Client: The target is the spike base protein, RCAP_Rcc01079 family, from Gammaproteobacteria.

Target sequence: MATIDLGYLTSATAACPVKQDGGKAITKSDTDIFSAPVAVYVGGAGVVTCTPANGGADVAVTVPAGGMVPFRVLAVKSTGTTATLMVAVY

Starting binder: MSKRERLKELRKEHFRLFGIIGGVDSANVSPNGPLVNQRMNMAAAYGKDGGSPEAERIIDQEVNQLSDAEVDREIAIYEEHIRIQREQL

Here is the predicted structure of the unmutated complex.
Amino acid sequence: MATIDLGYLTSATAACPVKQDGGKAITKSDTDIFSAPVAVYVGGAGVVTCTPANGGADVAVTVPAGGMVPFRVLAVKSTGTTATLMVAVY
Amino acid sequence: MSKRERLKELRKEHFRLFGIIGGVDSANVSPNGPLVNQRMNMAAAYGKDGGSPEAERIIDQEVNQLSDAEVDREIAIYEEHIRIQREQL
């Protein structure tokens, strides 16, 4: 298992209005987790199998091209993910 | 309303909820590329300001280019996304 380093900490306080500054291409992985919850942009339409940031079981959501997974995630799984050109946005 | 009008409203609501849930501010972030920056700016516009003329133009253009079958599929997808987003509030 490896943690995907996003280059910034989510420990920034809620009172710090941080602009959306980061983006990292997602390599889907059944074992890797992000170091913080991320939004997911999808360039190539398909299914994103992912771990919701609020906890619970992995879920599969269908995302159209140019769309976003409707919640922040801790992981994007390789198994079950058919979407492409995914970008973590943090 | 027509199904294309329905889809446009669903896309706007999706961006509004995404902007609220994600705490998205507008950003000029070059590392994300122009398309991702565009989507984040749309989310910020709807979440904070009820939209923008540029966001309206983009949604109109994109929905009007879709086939009828694509519109049907996206309506179902966005209805599900919005239900999920509202549960996160």

Consultant: All structures and binding effects here are computed predictions, not measurements.

Client: What does G22M+D25Y do, in the binder's helix 1 and the following loop?

Consultant: It ranks better and is carried forward. Glycine offers a backbone hydrogen bond to target R72, whereas methionine lies against target F71 and R72, plausibly burying more nonpolar surface. Binder D25 grazes target V18, and Y25 has no lasting partner. The binder also shifts, bringing its F15 and R39 onto target M68, so neither substitution earns sole credit.

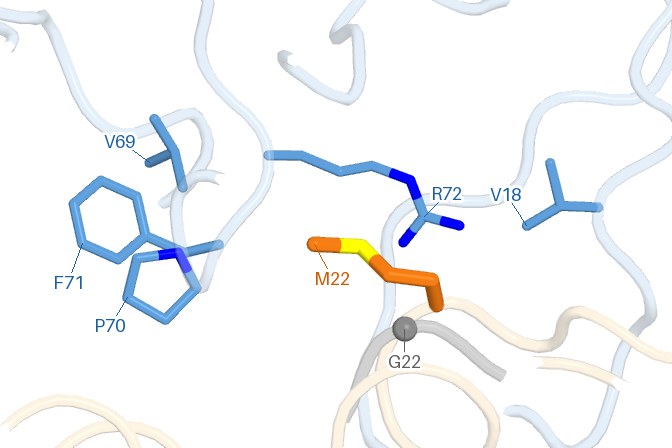
G22M beside target F71 and R72, with the old side chain gray, the new one orange and target residues blue. In every panel, a dashed line is a polar contact in that particular model; the description keeps to bonds found in a majority of the models.

Client: What about V24M+N32S in the loop, plus L35I in helix 2?

Consultant: This mutant ranks worse. M24 reaches target Q20, I35 sits more firmly on target Y41, and position 32's hydrogen bond moves from target G23 to G22. However, binder F15 and R39 leave target M68, and M22 leaves target F71, which may outweigh those gains.

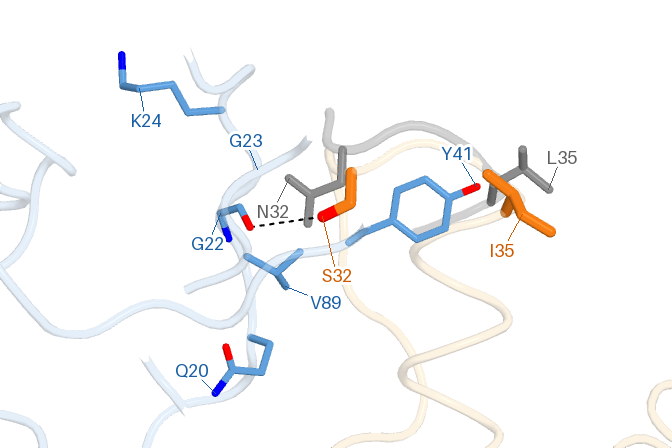
N32S+L35I with target G22, G23 and Y41.

Client: And N37Q+I77T, in helices 2 and 4?

Consultant: It is a poorer predicted binder. Position 37 stays clear of the target. I77 covers target T62 and P64, but the smaller, polar threonine keeps only P64, and the pose moves. Reduced packing is a possible cause.

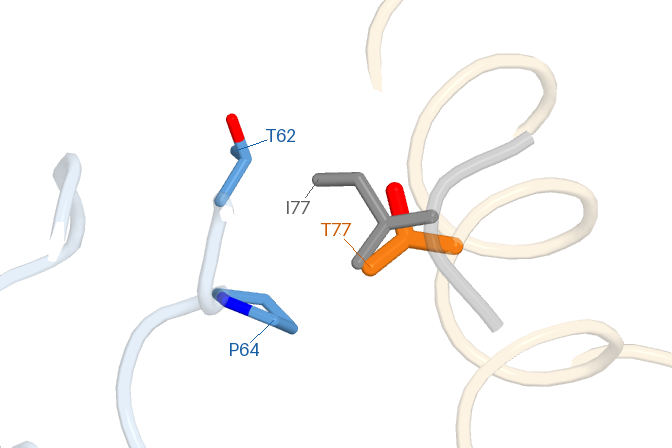
I77T beside target T62 and P64.

Client: How does S30T+M40G fare, in the loop and helix 2?

Consultant: It ranks far worse, with no reliable bound arrangement. S30 only brushes target D21, while M40 rests on target M68 and V89. Glycine removes that hydrophobic side chain and tends to destabilize helices, making it the likelier culprit.

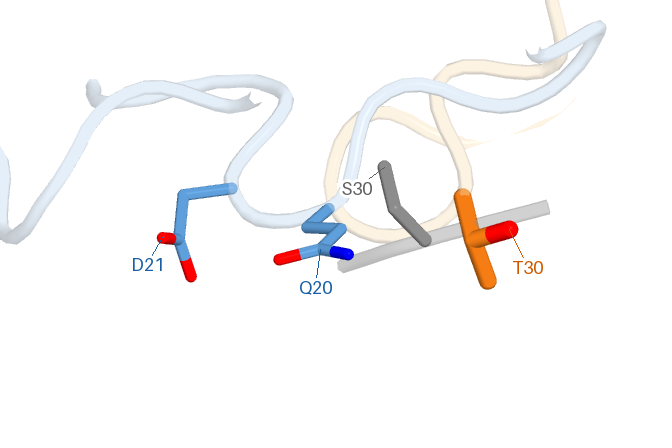
S30T near target Q20 and D21.

Client: What of Y25D+A27V in the loop, with Q85M in helix 4?

Consultant: Together they are predicted to boost binding, and all are kept. The restored D25 makes a backbone hydrogen bond to target Q20, while position 27 still lacks a partner. M85 meets target P70 as glutamine does, perhaps suiting that nonpolar ring better.

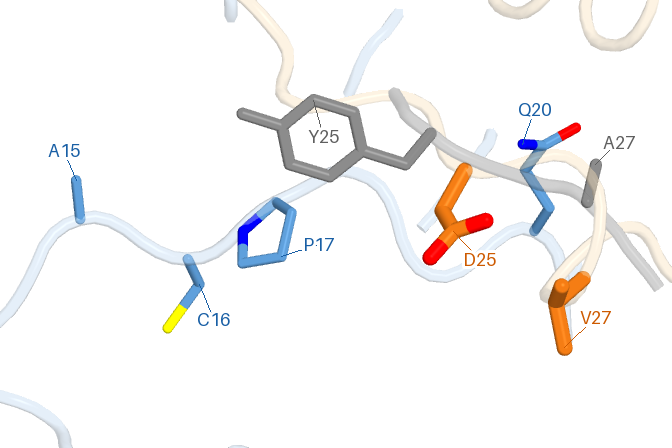
Y25D+A27V near target P17 and Q20.

Client: And the loop substitution S30G alone?

Consultant: It ranks better, becoming the best design so far. A faint touch on target Q20 gives way to one on target D21, which hardly explains the gain. Glycine may allow a more comfortable loop conformation.

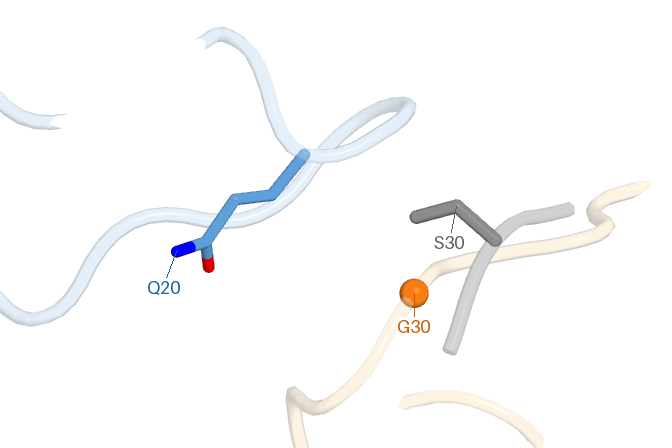
S30G near target Q20, with the old binder overlaid on the new pose.

Client: What happens with E74D+I77Y in helix 4?

Consultant: Predicted binding diminishes sharply, and the binder cannot be placed with confidence. E74 normally leans on target P64, and I77 on target T62. Aspartate may be too short or tyrosine too bulky, but their effects cannot be separated.

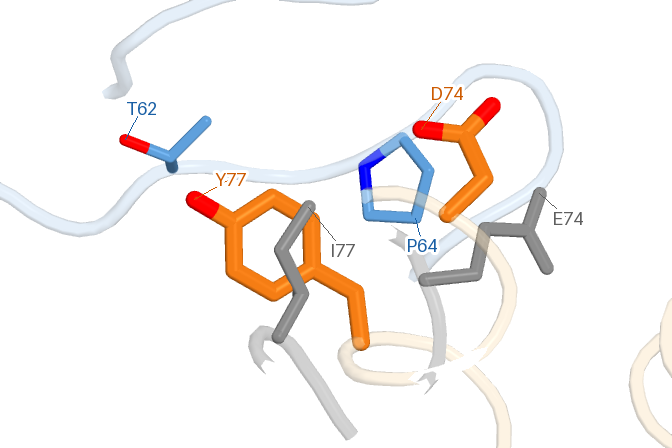
E74D+I77Y beside target T62 and P64.

Client: How about M22L+E74V, in helices 1 and 4?

Consultant: This mutant ranks far worse and lacks a dependable pose. Flexible, extended side chains give way to branched ones, which might fit poorly where M22 meets target F71 and R72, or where E74 meets target P64.

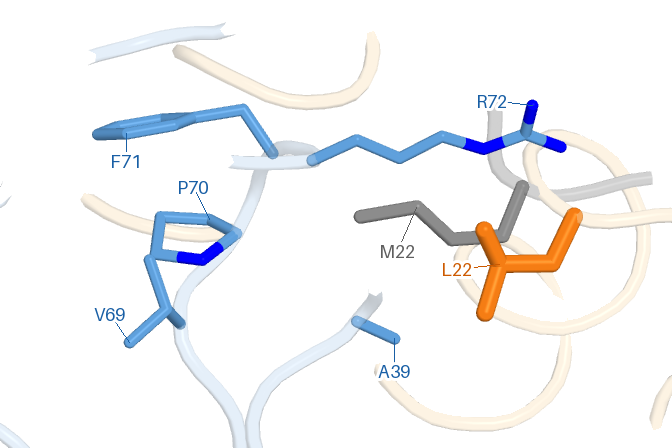
M22L near target A39, F71 and R72.

Client: And N28Y+Q88F, in the loop and helix 4?

Consultant: It is a much poorer predicted binder. Position 28 trades a light touch on target D21 for packing against target V89. F88 reaches target N54 and F71, but its side chain cannot replace Q88's hydrogen bond to the target P70 backbone. Binder F15 and R39 also lose target M68, and V36 loses target V87. These losses apparently outweigh the aromatic contacts and a new hydrogen bond from N32 to target G22.

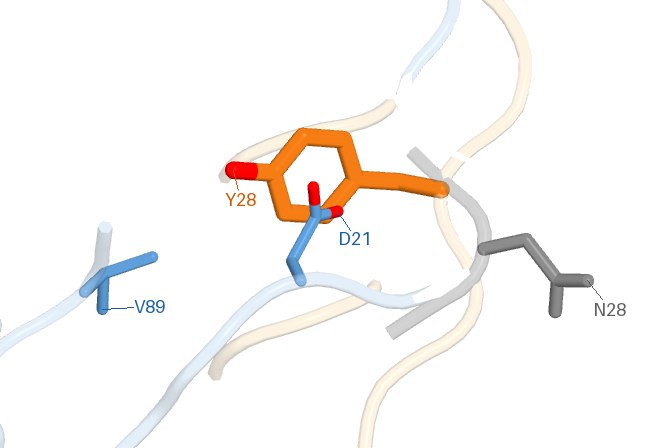
N28Y with target D21 and V89.

Client: What does F18A+E74Y+I84M do, across helices 1 and 4?

Consultant: It ranks far worse, yielding no trustworthy complex. Alanine removes the ring covering target A39 and M68, a plausible cost. Yet E74's contact with target P64 and I84's with target P70 and F71 are also at stake, so blame is uncertain.

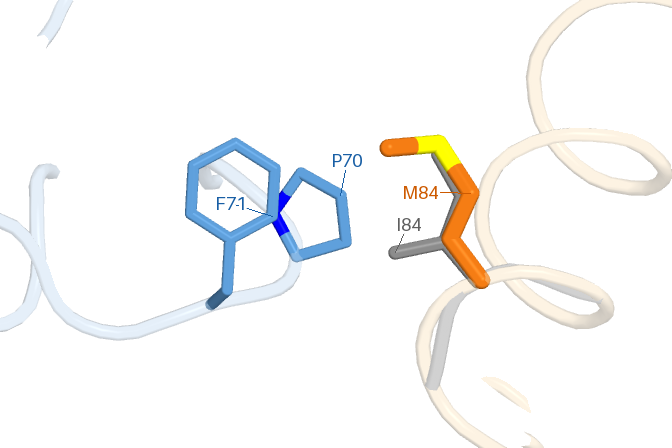
I84M by target P70 and F71, with the mutant overlaid on the earlier pose.

Client: What about V29E+I84K, in the loop and helix 4?

Consultant: The pair is predicted to diminish binding greatly, leaving the pose unresolved. Lysine brings a charge to the nonpolar target P70 and F71, where I84 sits. V29 skims target D21 and G22, so glutamate might also be repelled by that aspartate.

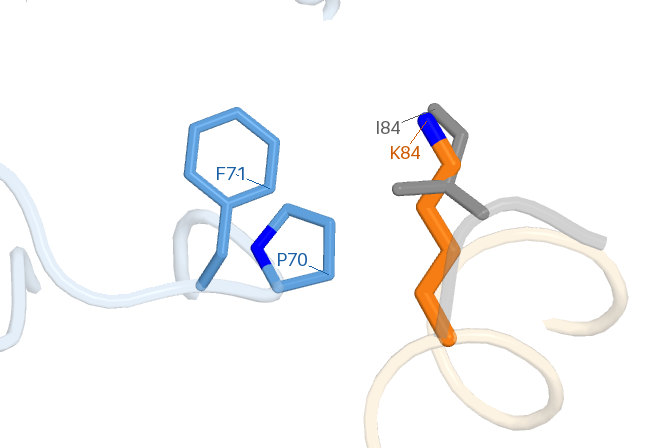
I84K beside target P70 and F71.

Client: And V29L+L35R, in the loop and helix 2?

Consultant: This mutant ranks better, and both substitutions carry forward. L29 lightly touches target Q20 as well as D21 and G22. R35 keeps leucine's packing against target Y41. Arginine can pair its positive charge with an aromatic ring, which may help, though its contribution is not isolated.

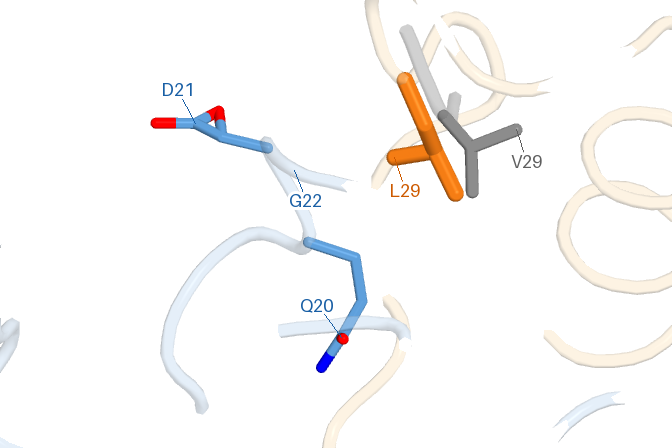
V29L near target Q20, D21 and G22.

Client: How does L29Q+R39V+H81N fare, spanning the loop and helices 2 and 4?

Consultant: It ranks far worse, with no credible docking. L29 is peripheral, but R39 lies against target Y41, G66 and M68, and H81 against target V61, V63 and P70. They also hydrogen-bond to the target backbone, at G66 and T62 respectively. Smaller replacements probably cannot do both jobs.

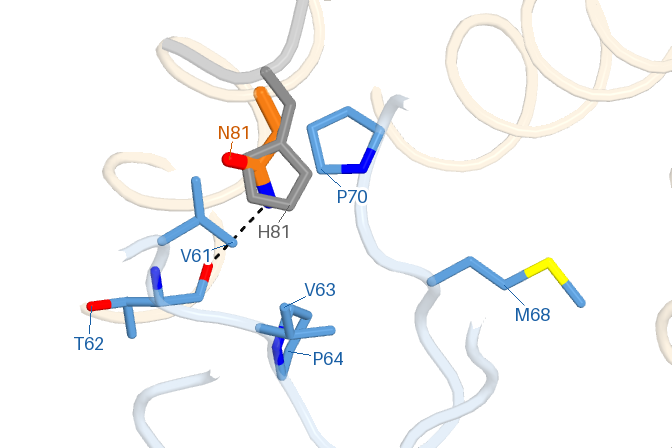
H81N among target V61, T62, V63 and P70.

Client: What of S26Y+I84Y, in the loop and helix 4?

Consultant: The result is a far poorer predicted binder. Position 26 has no stable contact either way. Y84 keeps target F71 but loses P70, suggesting the large ring fits badly. Binder Q88 loses its hydrogen bond to target P70, and M22 leaves target A39. New contacts from V27 to target Q20 and R35 to target Y41 do not compensate.

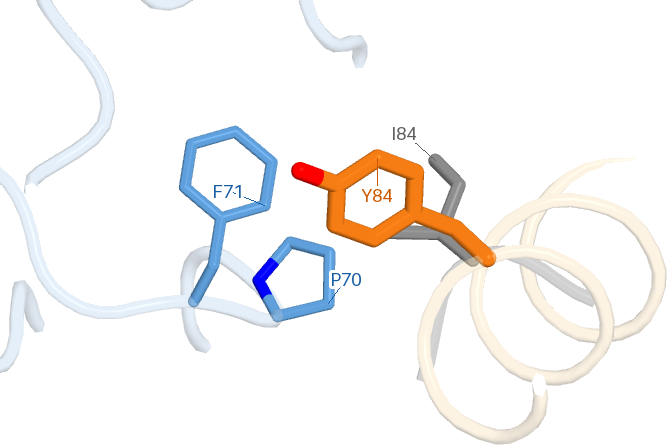
I84Y beside target P70 and F71.

Client: And I58L+H81N, in helices 3 and 4?

Consultant: It ranks far worse. Position 58 stays off the interface, which points to H81N. Asparagine retains target P70 but loses V61, V63 and the T62 hydrogen bond. The binder shifts: its H14 gains target G67, while F15 loses target M68, and M22 loses target F71 and the hydrogen bond to R72.

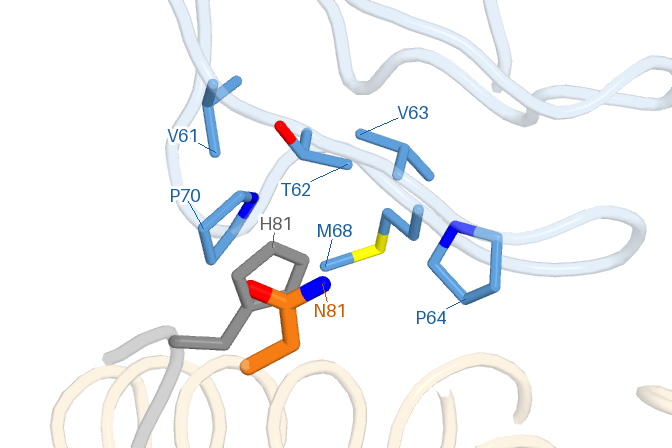
H81N with target T62, V63 and P70.

Client: What does R6Q+P31A do, in helix 1 and the loop?

Consultant: The ranking is essentially unchanged, so the best design so far stands. Position 6 never engages the target steadily, and A31 adds only a glancing contact with target D21.

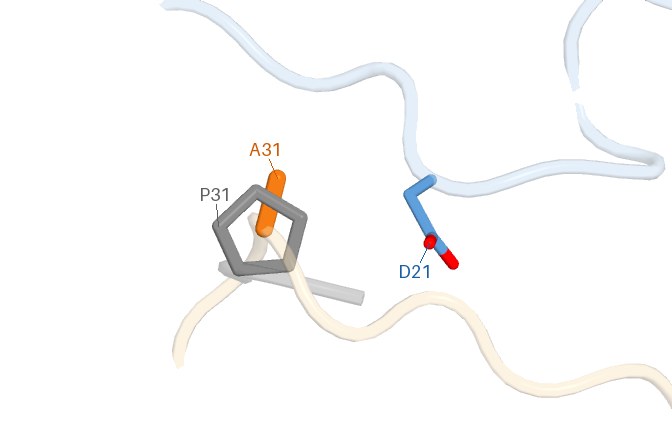
P31A near target D21.

Client: Which design is best overall?

Consultant: The one carrying G22M+A27V+V29L+S30G+L35R+Q85M. It ranks far better than the start and has a confidently predicted interface.

Its sequence: MSKRERLKELRKEHFRLFGIIMGVDSVNLGPNGPRVNQRMNMAAAYGKDGGSPEAERIIDQEVNQLSDAEVDREIAIYEEHIRIMREQL

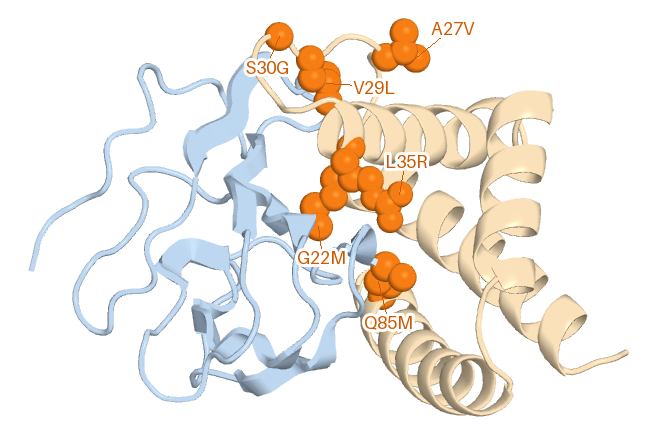
The whole complex, with the target pale blue, the binder pale orange and side chains differing from the start as orange spheres.

Client: What does this target want from a binder?

Consultant: The predictions favor nonpolar packing supported by hydrogen bonds to the target backbone. Binder F15, F18 and M40 cover target M68, while M22, I84 and M85 supply aliphatic side chains around target P70 and F71. Binder R35, V36 and R39 meet target Y41, and E74, I77 and Y78 surround target P64. Arginine at binder position 39, histidine at 81 and glutamine at 88 provide hydrogen bonds, and glycine is preferred to serine at loop position 30.

The predictions disfavor shrinking binder F18, R39, M40 or H81, placing lysine or tyrosine at 84, and trading away the target M68 contacts for new ones elsewhere. Every mutant replacing binder E74 also ranks far worse. Most substitutions come in groups, so these individual preferences remain inferences.